Designing an antibody against a YdhG-like protein from Cytophagales

A glutamate stands out from a helix of this YdhG-like domain-containing protein from Cytophagales, with a phenylalanine one turn before it and an isoleucine one turn after. The binder facing it is an antibody Fv. Nothing here is measured: every structure and outcome is a prediction.

Target: MATNKTTETNQSVTDFINAVADETKRIDSFRIVELMQIQTGFEPKMWGASIVGFGSYHYKYDSGREGNAPLVGFSPRANALTLYLGTFERKDELLQKLGKHKIGKGCVYIKNLRDVDADVLKEMVTLSVKRSL

Starting binder: VH: EVQLQESGPSLVKPSQTLSLTCSVTGDKSTYNAWSWIRKFPGNKLEYMGYINELDRVNYHPSLKSRISITRDTSKNQYYLQLNSVTTEDTATYYCASGLFRVWGAGTTVTVSS VL: DIVLTQSPATLSVTPGDSVSLSCRASQSVGLFLHWYQQKSHESPRLLIKYFSELESGIPSRFSGSGSGTDFTLSINSVETEDFGMYFCQQSGQMPFTFGGGTKLEIK

The predicted pose of the binder on its target:
């Protein structure tokens, strides 16, 4: 199965988000950029074609496959805003408080930012990065 | 529900370091970053910088060589240091939440001989 | 840095007048334009966030509009407690910047 490319690029985050056709998703994407930048202290960067990421860490799997990935990030997708949050001790507790969401493989899907508690999301972002540092 | 209070000297001599404290009381759980802003004579506001829960900072580029923002989580206090001040640093200094939703009362600092 | 230019610098009105205050950004800030009021001897108070969202507890006579680079704060039927300074602020690009302010004063 092909996986999304996660390499950091020099593509403009602002240009990418401005190209999102759905107004609500575009507005929410800019708000997520603001939230993640403040909570992490990292500037937003494009990773691959469609992921806005914050920070970077190196990984190496048991298979020997290695690379870099953002500490946290998100992607505006056709059906959802996909949040890439790390693993941390209180994640299940905070997901119960987050509001409307769905769980995917290594990600959290939300329809729009209005459906979630911003303070819970902020805490999840901070804890995701804190564990990685 | 959260309250911020600035404290520190009202008078600092040129070339010295300005040191201010922001004390935060109440339920700060909704706020994960804290900022310093100053208002010059003539009503010009300038964002100075912030610190977050990860101790990462962002500084206004014009201040980057002189500014330091730190915190003491056990005291719920946030600190501003501004080195090598001049009379142009005379201003009212505010601490605020990271997105400026809640502001402290402000403290006026005069830089003069 | 994104420069925010507010106009007019001073606006003299009678209570009951409706007014508009302008904020122009040197480049697009998207939706990240916010409005603050600062009365004499008080700290700034957030009025409008994300160019048009009224902050909780702010009277409905305040409203915001605009897009990209041109933004307006409107006060429908100014009341005596509305006199003071009004600042716009952008969070679309670091560093955050404020406009120079508009003084709303009684005529």
């Amino acid at each position: 199965m092909a996986t999304n490319k996660t390499t950091e690029t020099n593509q403009s985050v602002t240009d990418f988000i401005n190209a999102v056709a759905d107004e609500t998703k575009r507005i929410d994407s800019f708000r997520i950029v603001e939230l993640m930048q403040i909570q992490t202290g990292f500037e937003p960067k494009m990773w691959g074609a469609s992921i806005v990421g914050f920070g970077s860490y190196h990984y190496k799997y048991d298979s020997g496959r290695e690379g870099n990935a953002p500490l946290v990030g998100f992607s505006p997708r056709a059906n959802a805003l996909t949040l890439y949050l790390g693993t941390f001790e209180r994640k299940d507790e905070l997901l119960q408080k987050l509001g409307k969401h769905k769980i995917g493989k290594g990600c959290v899907y939300i329809k729009n930012l209005r459906d979630v508690d911003a303070d819970v999301l902020k805490e999840m972002v901070t804890l995701s990065v804190k564990r990685s540092l | 529900e959260v309250q911020l209070q600035e404290s520190g000297p009202s008078l600092v001599k040129p070339s010295q370091t300005l040191s201010l404290t922001c004390s935060v009381t109440g339920d700060k759980s909704t706020y994960n970053a804290w900022s310093w802003i100053r208002k010059f004579p003539g009503n010009k506001l300038e964002y100075m910088g912030y610190i977050n829960e990860l101790d990462r900072v962002n500084y206004h580029p014009s201040l980057k060589s002189r500014i330091s923002i730190t915190r003491d989580t056990s005291k719920n206090q946030y600190y501003l240091q501004l080195n090598s001040v001049t009379t142009e640093d005379t201003a009212t200094y505010y601490c605020a939440s990271g997105l400026f939703r809640v502001w402290g009362a402000g403290t006026t600092v005069t830089v003069s001989s | 840095d994104i420069v925010l230019t507010q106009s007019p610098a001073t606006l003299s009105v009678t209570p009951g007048d409706s007014v508009s205050l302008s904020c122009r950004a040197s480049q697009s800030v998207g939706l990240f334009l916010h409005w603050y009021q600062q009365k004499s001897h008080e700290s700034p108070r957030l009025l409008i966030k994300y160019f048009s969202e009224l902050e909780s507890g702010i009277p409905s006579r305040f409203s915001g509009s605009g897009s990209g680079t041109d933004f307006t704060l409107s006060i429908n039927s100014v009341e005596t407690e509305d006199f003071g300074m009004y600042f716009c602020q952008q969070s679309g690009q670091m560093p955050f910047t404020f406009g120079g302010g508009t003084k709303l004063e009684i005529k």

Residues are numbered sequentially along each chain, and those called heavy or light belong to the antibody. Each mutant is built on the baseline, the best design so far, and compared with it.

Do heavy Ala33Leu and light Phe96Tyr together hurt binding? Yes, they are predicted to hurt it badly. In the baseline, heavy Ala33 in CDR-H1 grazes target Ile38, and light Phe96 in CDR-L3 rests against it. The mutant cannot be placed reliably on the target. Added bulk may crowd the isoleucine, but neither mutation can be blamed individually.

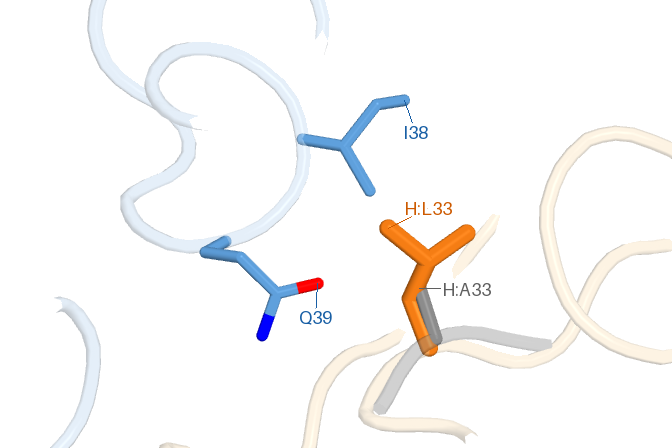
Heavy Ala33Leu near target Ile38 and Gln39, laid onto the baseline pose, with the old side chain gray, the new one orange and target residues blue. In every panel, a dashed line is a polar contact in that particular model; the text goes by what most predictions agree on, which may be fewer bonds.

What is the expected outcome of heavy Leu99Phe? Binding is likely much impaired. The CDR-H3 leucine lies against target Glu34 and Ile38, whereas phenylalanine leaves the binding arrangement uncertain. A rigid, wholly nonpolar ring may be a poor substitute here.

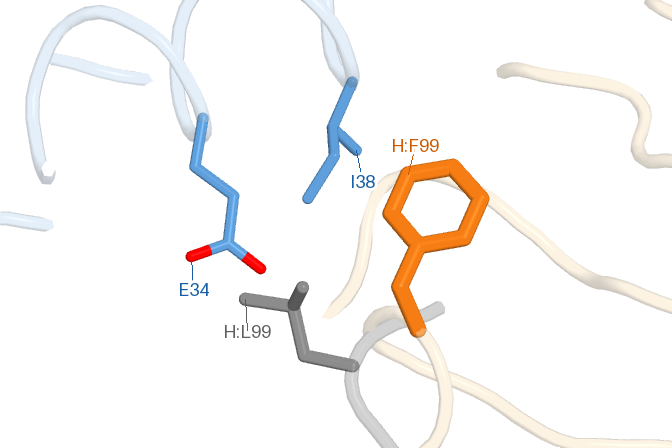
Heavy Leu99Phe beside target Glu34 and Ile38.

Does heavy Arg56Thr help, hurt or make no difference? It hurts predicted binding. From CDR-H2, the arginine hydrogen-bonds to the backbone of target Thr40 and lies along the loop residues Gly41 and Phe42. Threonine only skims Thr40 and Gly41, probably because it is too short.

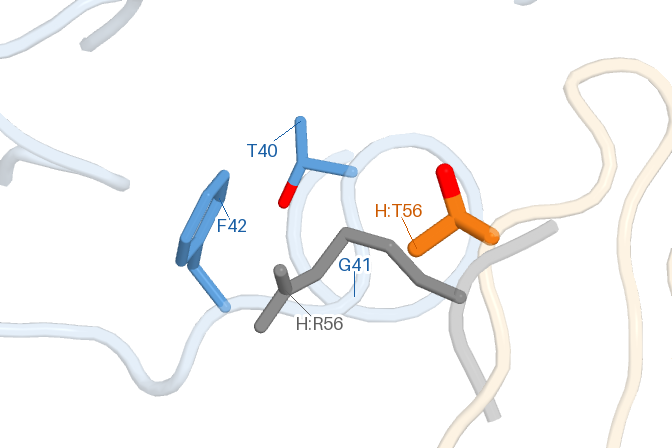
Heavy Arg56Thr with target Thr40, Gly41 and Phe42.

After heavy Glu53Trp and light Tyr50Leu, does the binder attach better? No, it is predicted to attach far less well. Heavy Glu53 has no lasting target contact, but light Tyr50 in CDR-L2 leans on target Arg31 and Glu34 and hydrogen-bonds to the glutamate. No dependable pose emerges. Leucine cannot make that bond, though the bulky tryptophan could also be responsible.

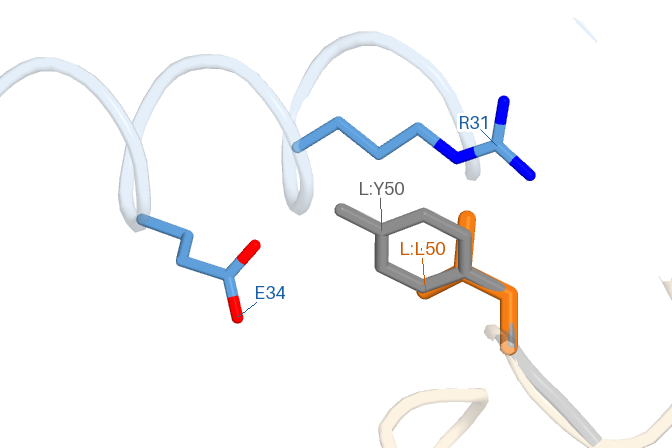
Light Tyr50Leu, laid onto the baseline pose, with target Arg31 and Glu34.

Does light Phe32Tyr weaken or strengthen binding? It strengthens it in the prediction. This CDR-L1 ring keeps its contacts with target Phe30 and Glu34, and the tyrosine adds a hydrogen bond to the Phe30 backbone. A polar tip seems to suit this spot, even though heavy Asn32 loses its hydrogen bond to target Gln39. This mutant becomes the baseline.

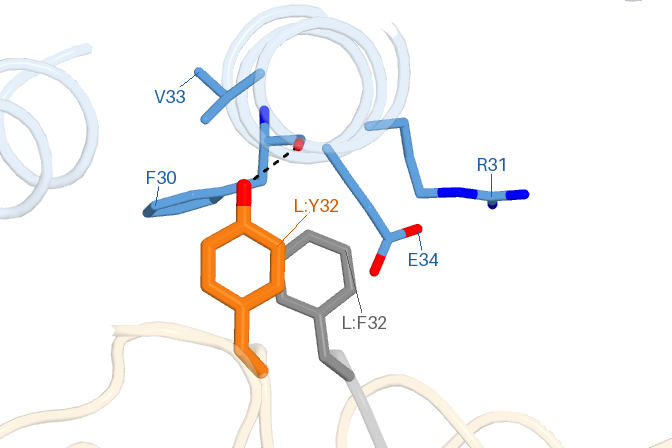
Light Phe32Tyr among target Phe30, Arg31, Val33 and Glu34.

Would a mutant with heavy Leu99Tyr and light Met94Arg outcompete the baseline? No, it is predicted to lose. Heavy Tyr99 retains target Glu34 and Ile38, reaches Leu35 and Lys122, and hydrogen-bonds to the Leu35 backbone. In CDR-L3, light Arg94 replaces methionine's contact with target Glu43 with a salt bridge and touches Gln37. Heavy Leu54 gains target Thr40, while heavy Tyr50 loses Ile38. These mostly attractive contacts do not explain the setback, and both mutations are dropped.

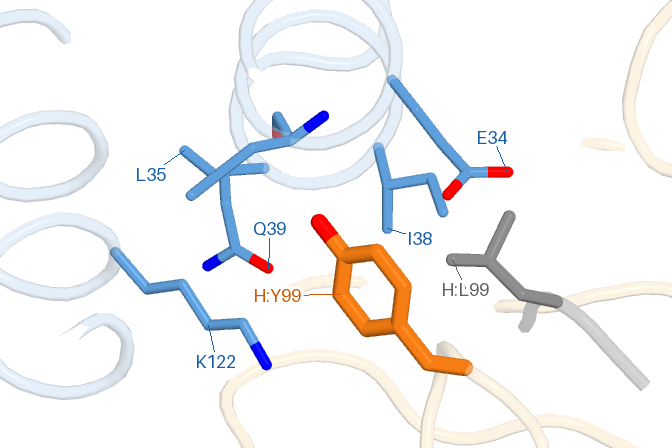
Heavy Leu99Tyr with target Glu34, Leu35, Ile38, Gln39 and Lys122.

Do heavy Leu99Phe and light Tyr50Phe hurt binding? Yes, severely, according to the prediction. Both original residues touch target Glu34, and the mutant has no trustworthy pose. Light Phe50 lacks the hydroxyl that bonds to the glutamate, but heavy Leu99Phe is damaging alone, so the hydroxyl's worth remains unclear.

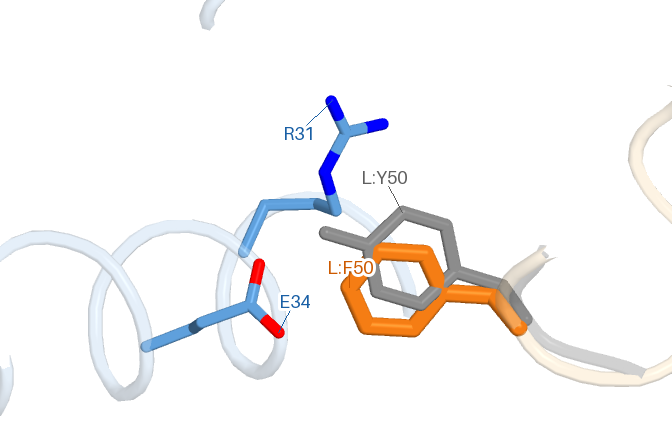
Light Tyr50Phe, laid onto the baseline pose, beside target Arg31 and Glu34.

How is the pair heavy Thr30Ala and heavy Tyr50Gln expected to fare? Binding is likely comparable to the baseline. Heavy Thr30 in CDR-H1 only brushes target Asp119 and Lys122, and alanine still brushes the lysine. In CDR-H2, glutamine keeps just a trace of the tyrosine's contact with target Ile38. Neither original side chain seems essential, but the baseline stays.

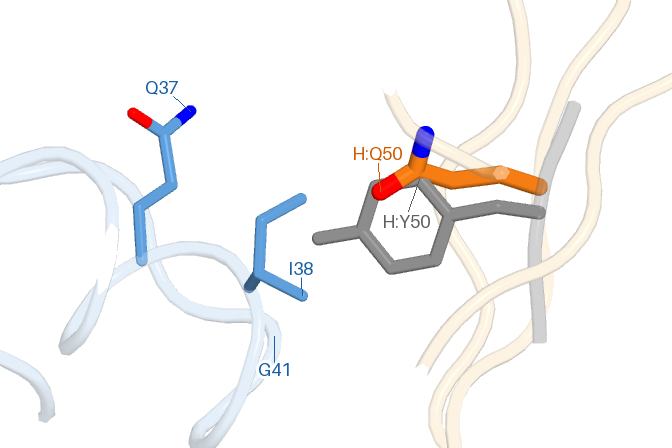
Heavy Tyr50Gln near target Gln37, Ile38 and Gly41.

Are heavy Leu54Phe and light Tyr50Leu together helpful, harmful or neutral? They are predicted to be very harmful. Heavy Leu54 in CDR-H2 nestles against target Thr126, Val129 and Lys130, and light Tyr50 holds target Glu34. The mutant's placement is unresolved. Phenylalanine might fit poorly, but light Tyr50Leu also appears in an earlier large loss and could suffice.

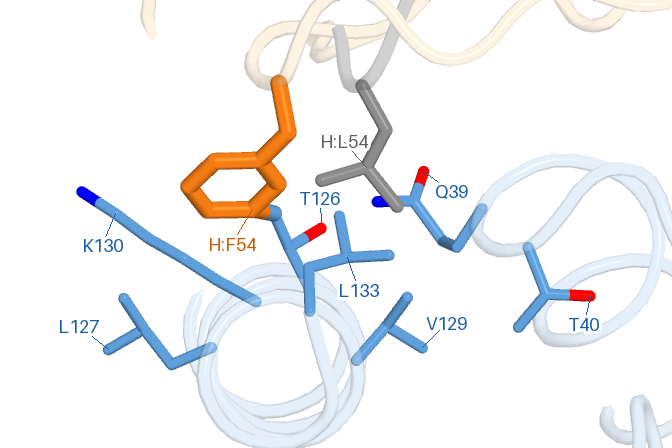
Heavy Leu54Phe with target Gln39, Thr40, Thr126, Val129, Lys130 and their neighbors.

Does the binder attach better with light Leu31Arg and light Tyr50Ser? No, its predicted attachment is much poorer. Light Leu31 in CDR-L1 covers the hydrophobic target residues Ile27 and Phe30, while light Tyr50 covers Arg31 and Glu34. Again there is no convincing pose. Putting charge on a greasy patch and removing the tyrosine ring are both plausible causes.

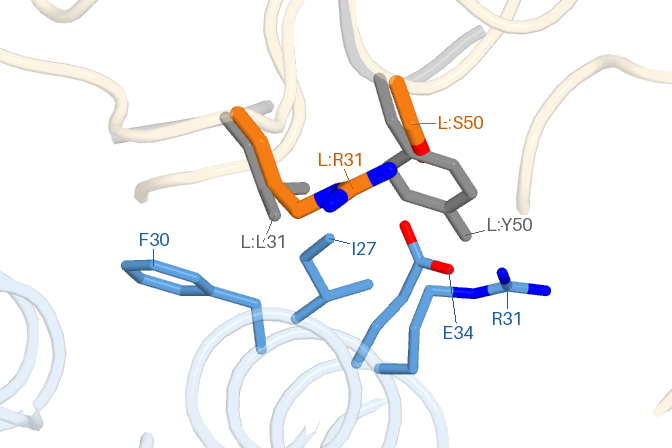
Light Leu31Arg and Tyr50Ser, laid onto the baseline pose, with target Ile27, Phe30, Arg31 and Glu34.

Do heavy Leu99Tyr and light Leu31Ile weaken or strengthen binding? They are predicted to strengthen it. Heavy Tyr99 again extends leucine's contacts with target Glu34 and Ile38 to Leu35 and Lys122, this time hydrogen-bonding to Gln39. Light Ile31 keeps target Ile27 and Phe30, while light Met94 slips from Glu43. Since phenylalanine fares so badly at heavy 99, the hydroxyl may be what makes a ring acceptable there. The credit cannot be divided, and both mutations enter the baseline.

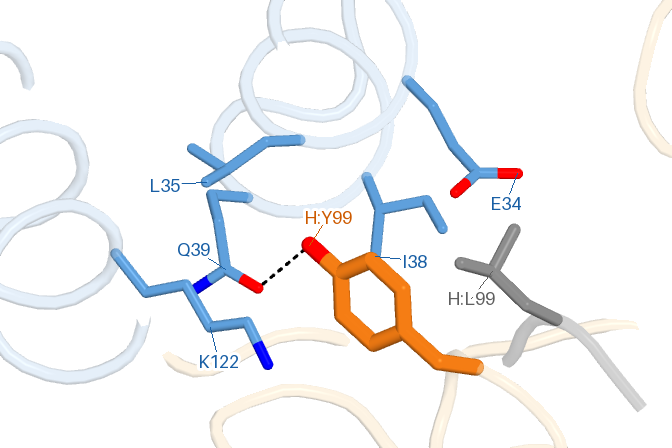
Heavy Leu99Tyr among target Glu34, Leu35, Ile38, Gln39 and Lys122.

Would the heavy Thr30Ile mutant outcompete the baseline? No, the prediction has it losing. Threonine and isoleucine both sit against target Asp119, so the contacts offer no explanation. A larger hydrophobic group may be unwelcome beside a carboxylate, which would fit the earlier tolerance of alanine.

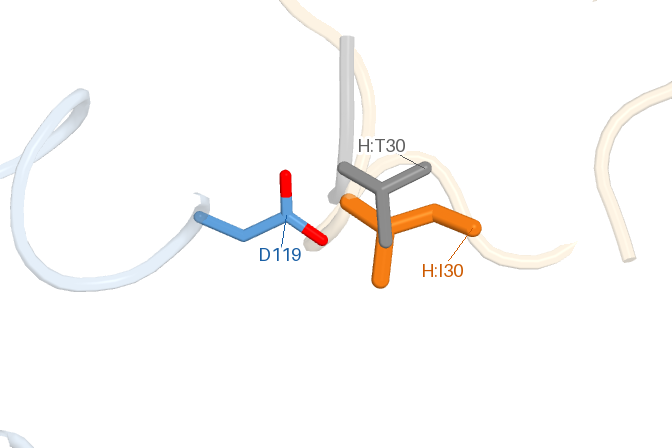
Heavy Thr30Ile next to target Asp119.

Does light Tyr32Arg hurt binding? No, predicted binding is essentially unchanged. Arginine stays against target Phe30 but gives up the backbone hydrogen bond and the Glu34 contact. Elsewhere, heavy Arg56 gains a hydrogen bond to the target Gly41 backbone and light Phe96 meets Ile38, perhaps compensating. The tyrosine is evidently replaceable, though it stays in the baseline.

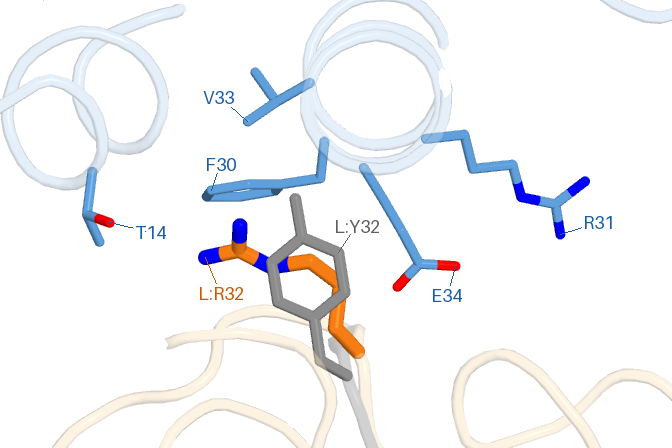
Light Tyr32Arg with target Thr14, Phe30, Arg31, Val33 and Glu34.

What is the expected result of heavy Tyr31His with light Gly30Pro? Binding is likely improved. Neither residue at heavy 31, in CDR-H1, touches the target consistently. Nor does light Gly30, but proline settles against target Phe30 and may also stiffen CDR-L1. The new contact is suggestive without proving which mutation helps, and both join the baseline.

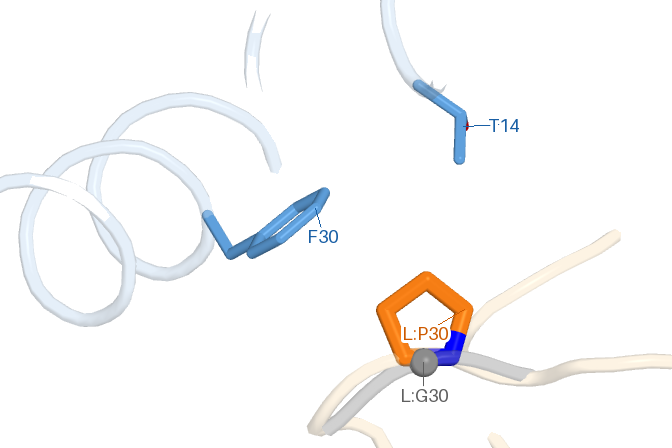
Light Gly30Pro near target Thr14 and Phe30.

Does light Glu53Ala help, hurt or make no difference? It is predicted to be neutral. The CDR-L2 glutamate forms a salt bridge with target Arg31, and alanine makes no lasting contact. The bridge seems to add little, as is common when water competes for the charges. The baseline keeps its glutamate.

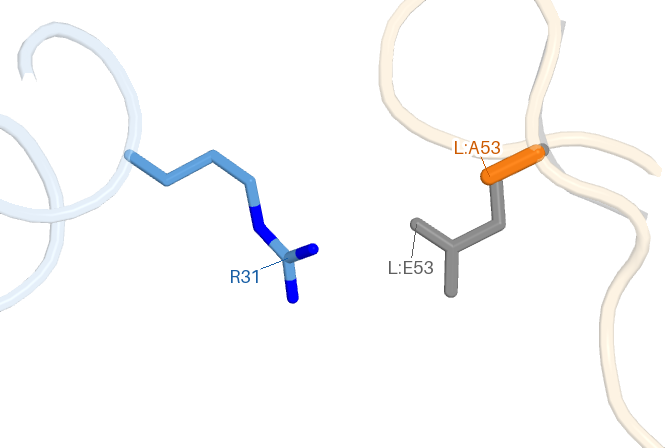
Light Glu53Ala opposite target Arg31.

With heavy His31Tyr and light Met94Arg, does the binder attach better? No, it is expected to attach far less well. Unlike the histidine, heavy Tyr31 touches target Glu123 and makes a backbone hydrogen bond to Gln39. Light Arg94 presses on target Gln37, where methionine only grazes Gln37 and Glu43. Light Lys49 also comes near target Arg31, and their like charges may repel. Light Met94Arg now features in two losses, though never alone.

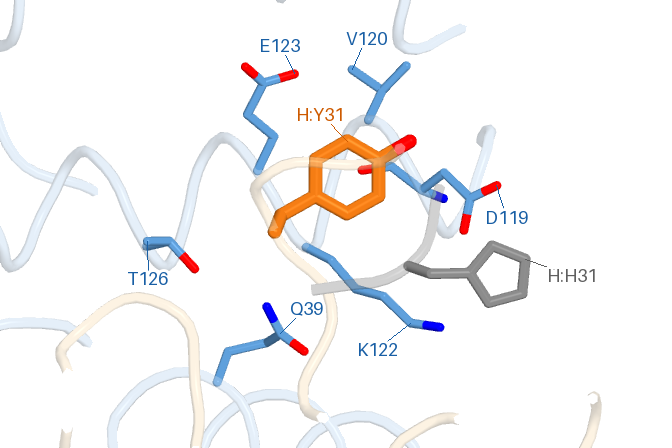
Heavy His31Tyr, with the baseline laid onto the new pose, near target Gln39, Asp119, Lys122 and Glu123.

The best design overall carries heavy Tyr31His and Leu99Tyr with light Gly30Pro, Leu31Ile and Phe32Tyr. It is predicted to bind far better than the start, and its interface is modelled with confidence.

Its sequences are: VH: EVQLQESGPSLVKPSQTLSLTCSVTGDKSTHNAWSWIRKFPGNKLEYMGYINELDRVNYHPSLKSRISITRDTSKNQYYLQLNSVTTEDTATYYCASGYFRVWGAGTTVTVSS VL: DIVLTQSPATLSVTPGDSVSLSCRASQSVPIYLHWYQQKSHESPRLLIKYFSELESGIPSRFSGSGSGTDFTLSINSVETEDFGMYFCQQSGQMPFTFGGGTKLEIK

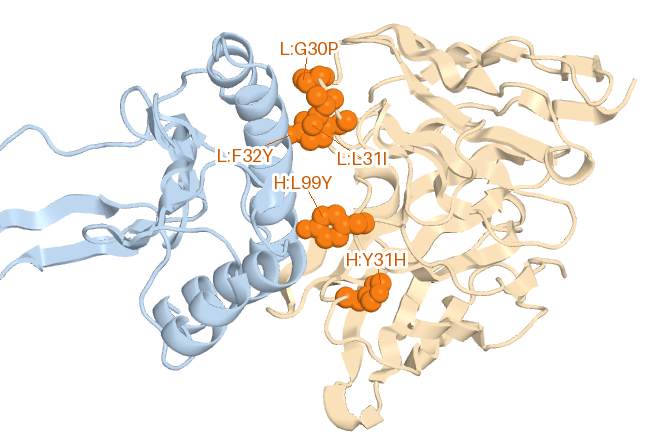
The final complex, with the target pale blue, the binder pale orange and side chains that differ from the start as orange spheres.

What does this target want? The predictions favor surrounding its Glu34 with tyrosines at light 50, light 32 and heavy 99, with hydrogen bonds to the glutamate from light Tyr50 and Ser91. Heavy Tyr99 also spans target Leu35, Ile38, Gln39 and Lys122. The target's Ile27 and Phe30 patch suits nonpolar residues such as light Pro30 and Ile31, with a polar-tipped side chain at light 32. In CDR-H2, the favored design keeps heavy Asn52 and the long Arg56 bonded to the target backbone from Ile38 to Thr40, and heavy Leu54 against target Thr126, Val129 and Lys130. Heavy 50 and light 53 appear more forgiving.

The predictions argue against phenylalanine at heavy 99, threonine at heavy 56 and isoleucine at heavy 30. On evidence from paired mutations only, they also discourage replacing light Tyr50, putting arginine at light 31 or 94, and enlarging heavy 33 and light 96 together around target Ile38.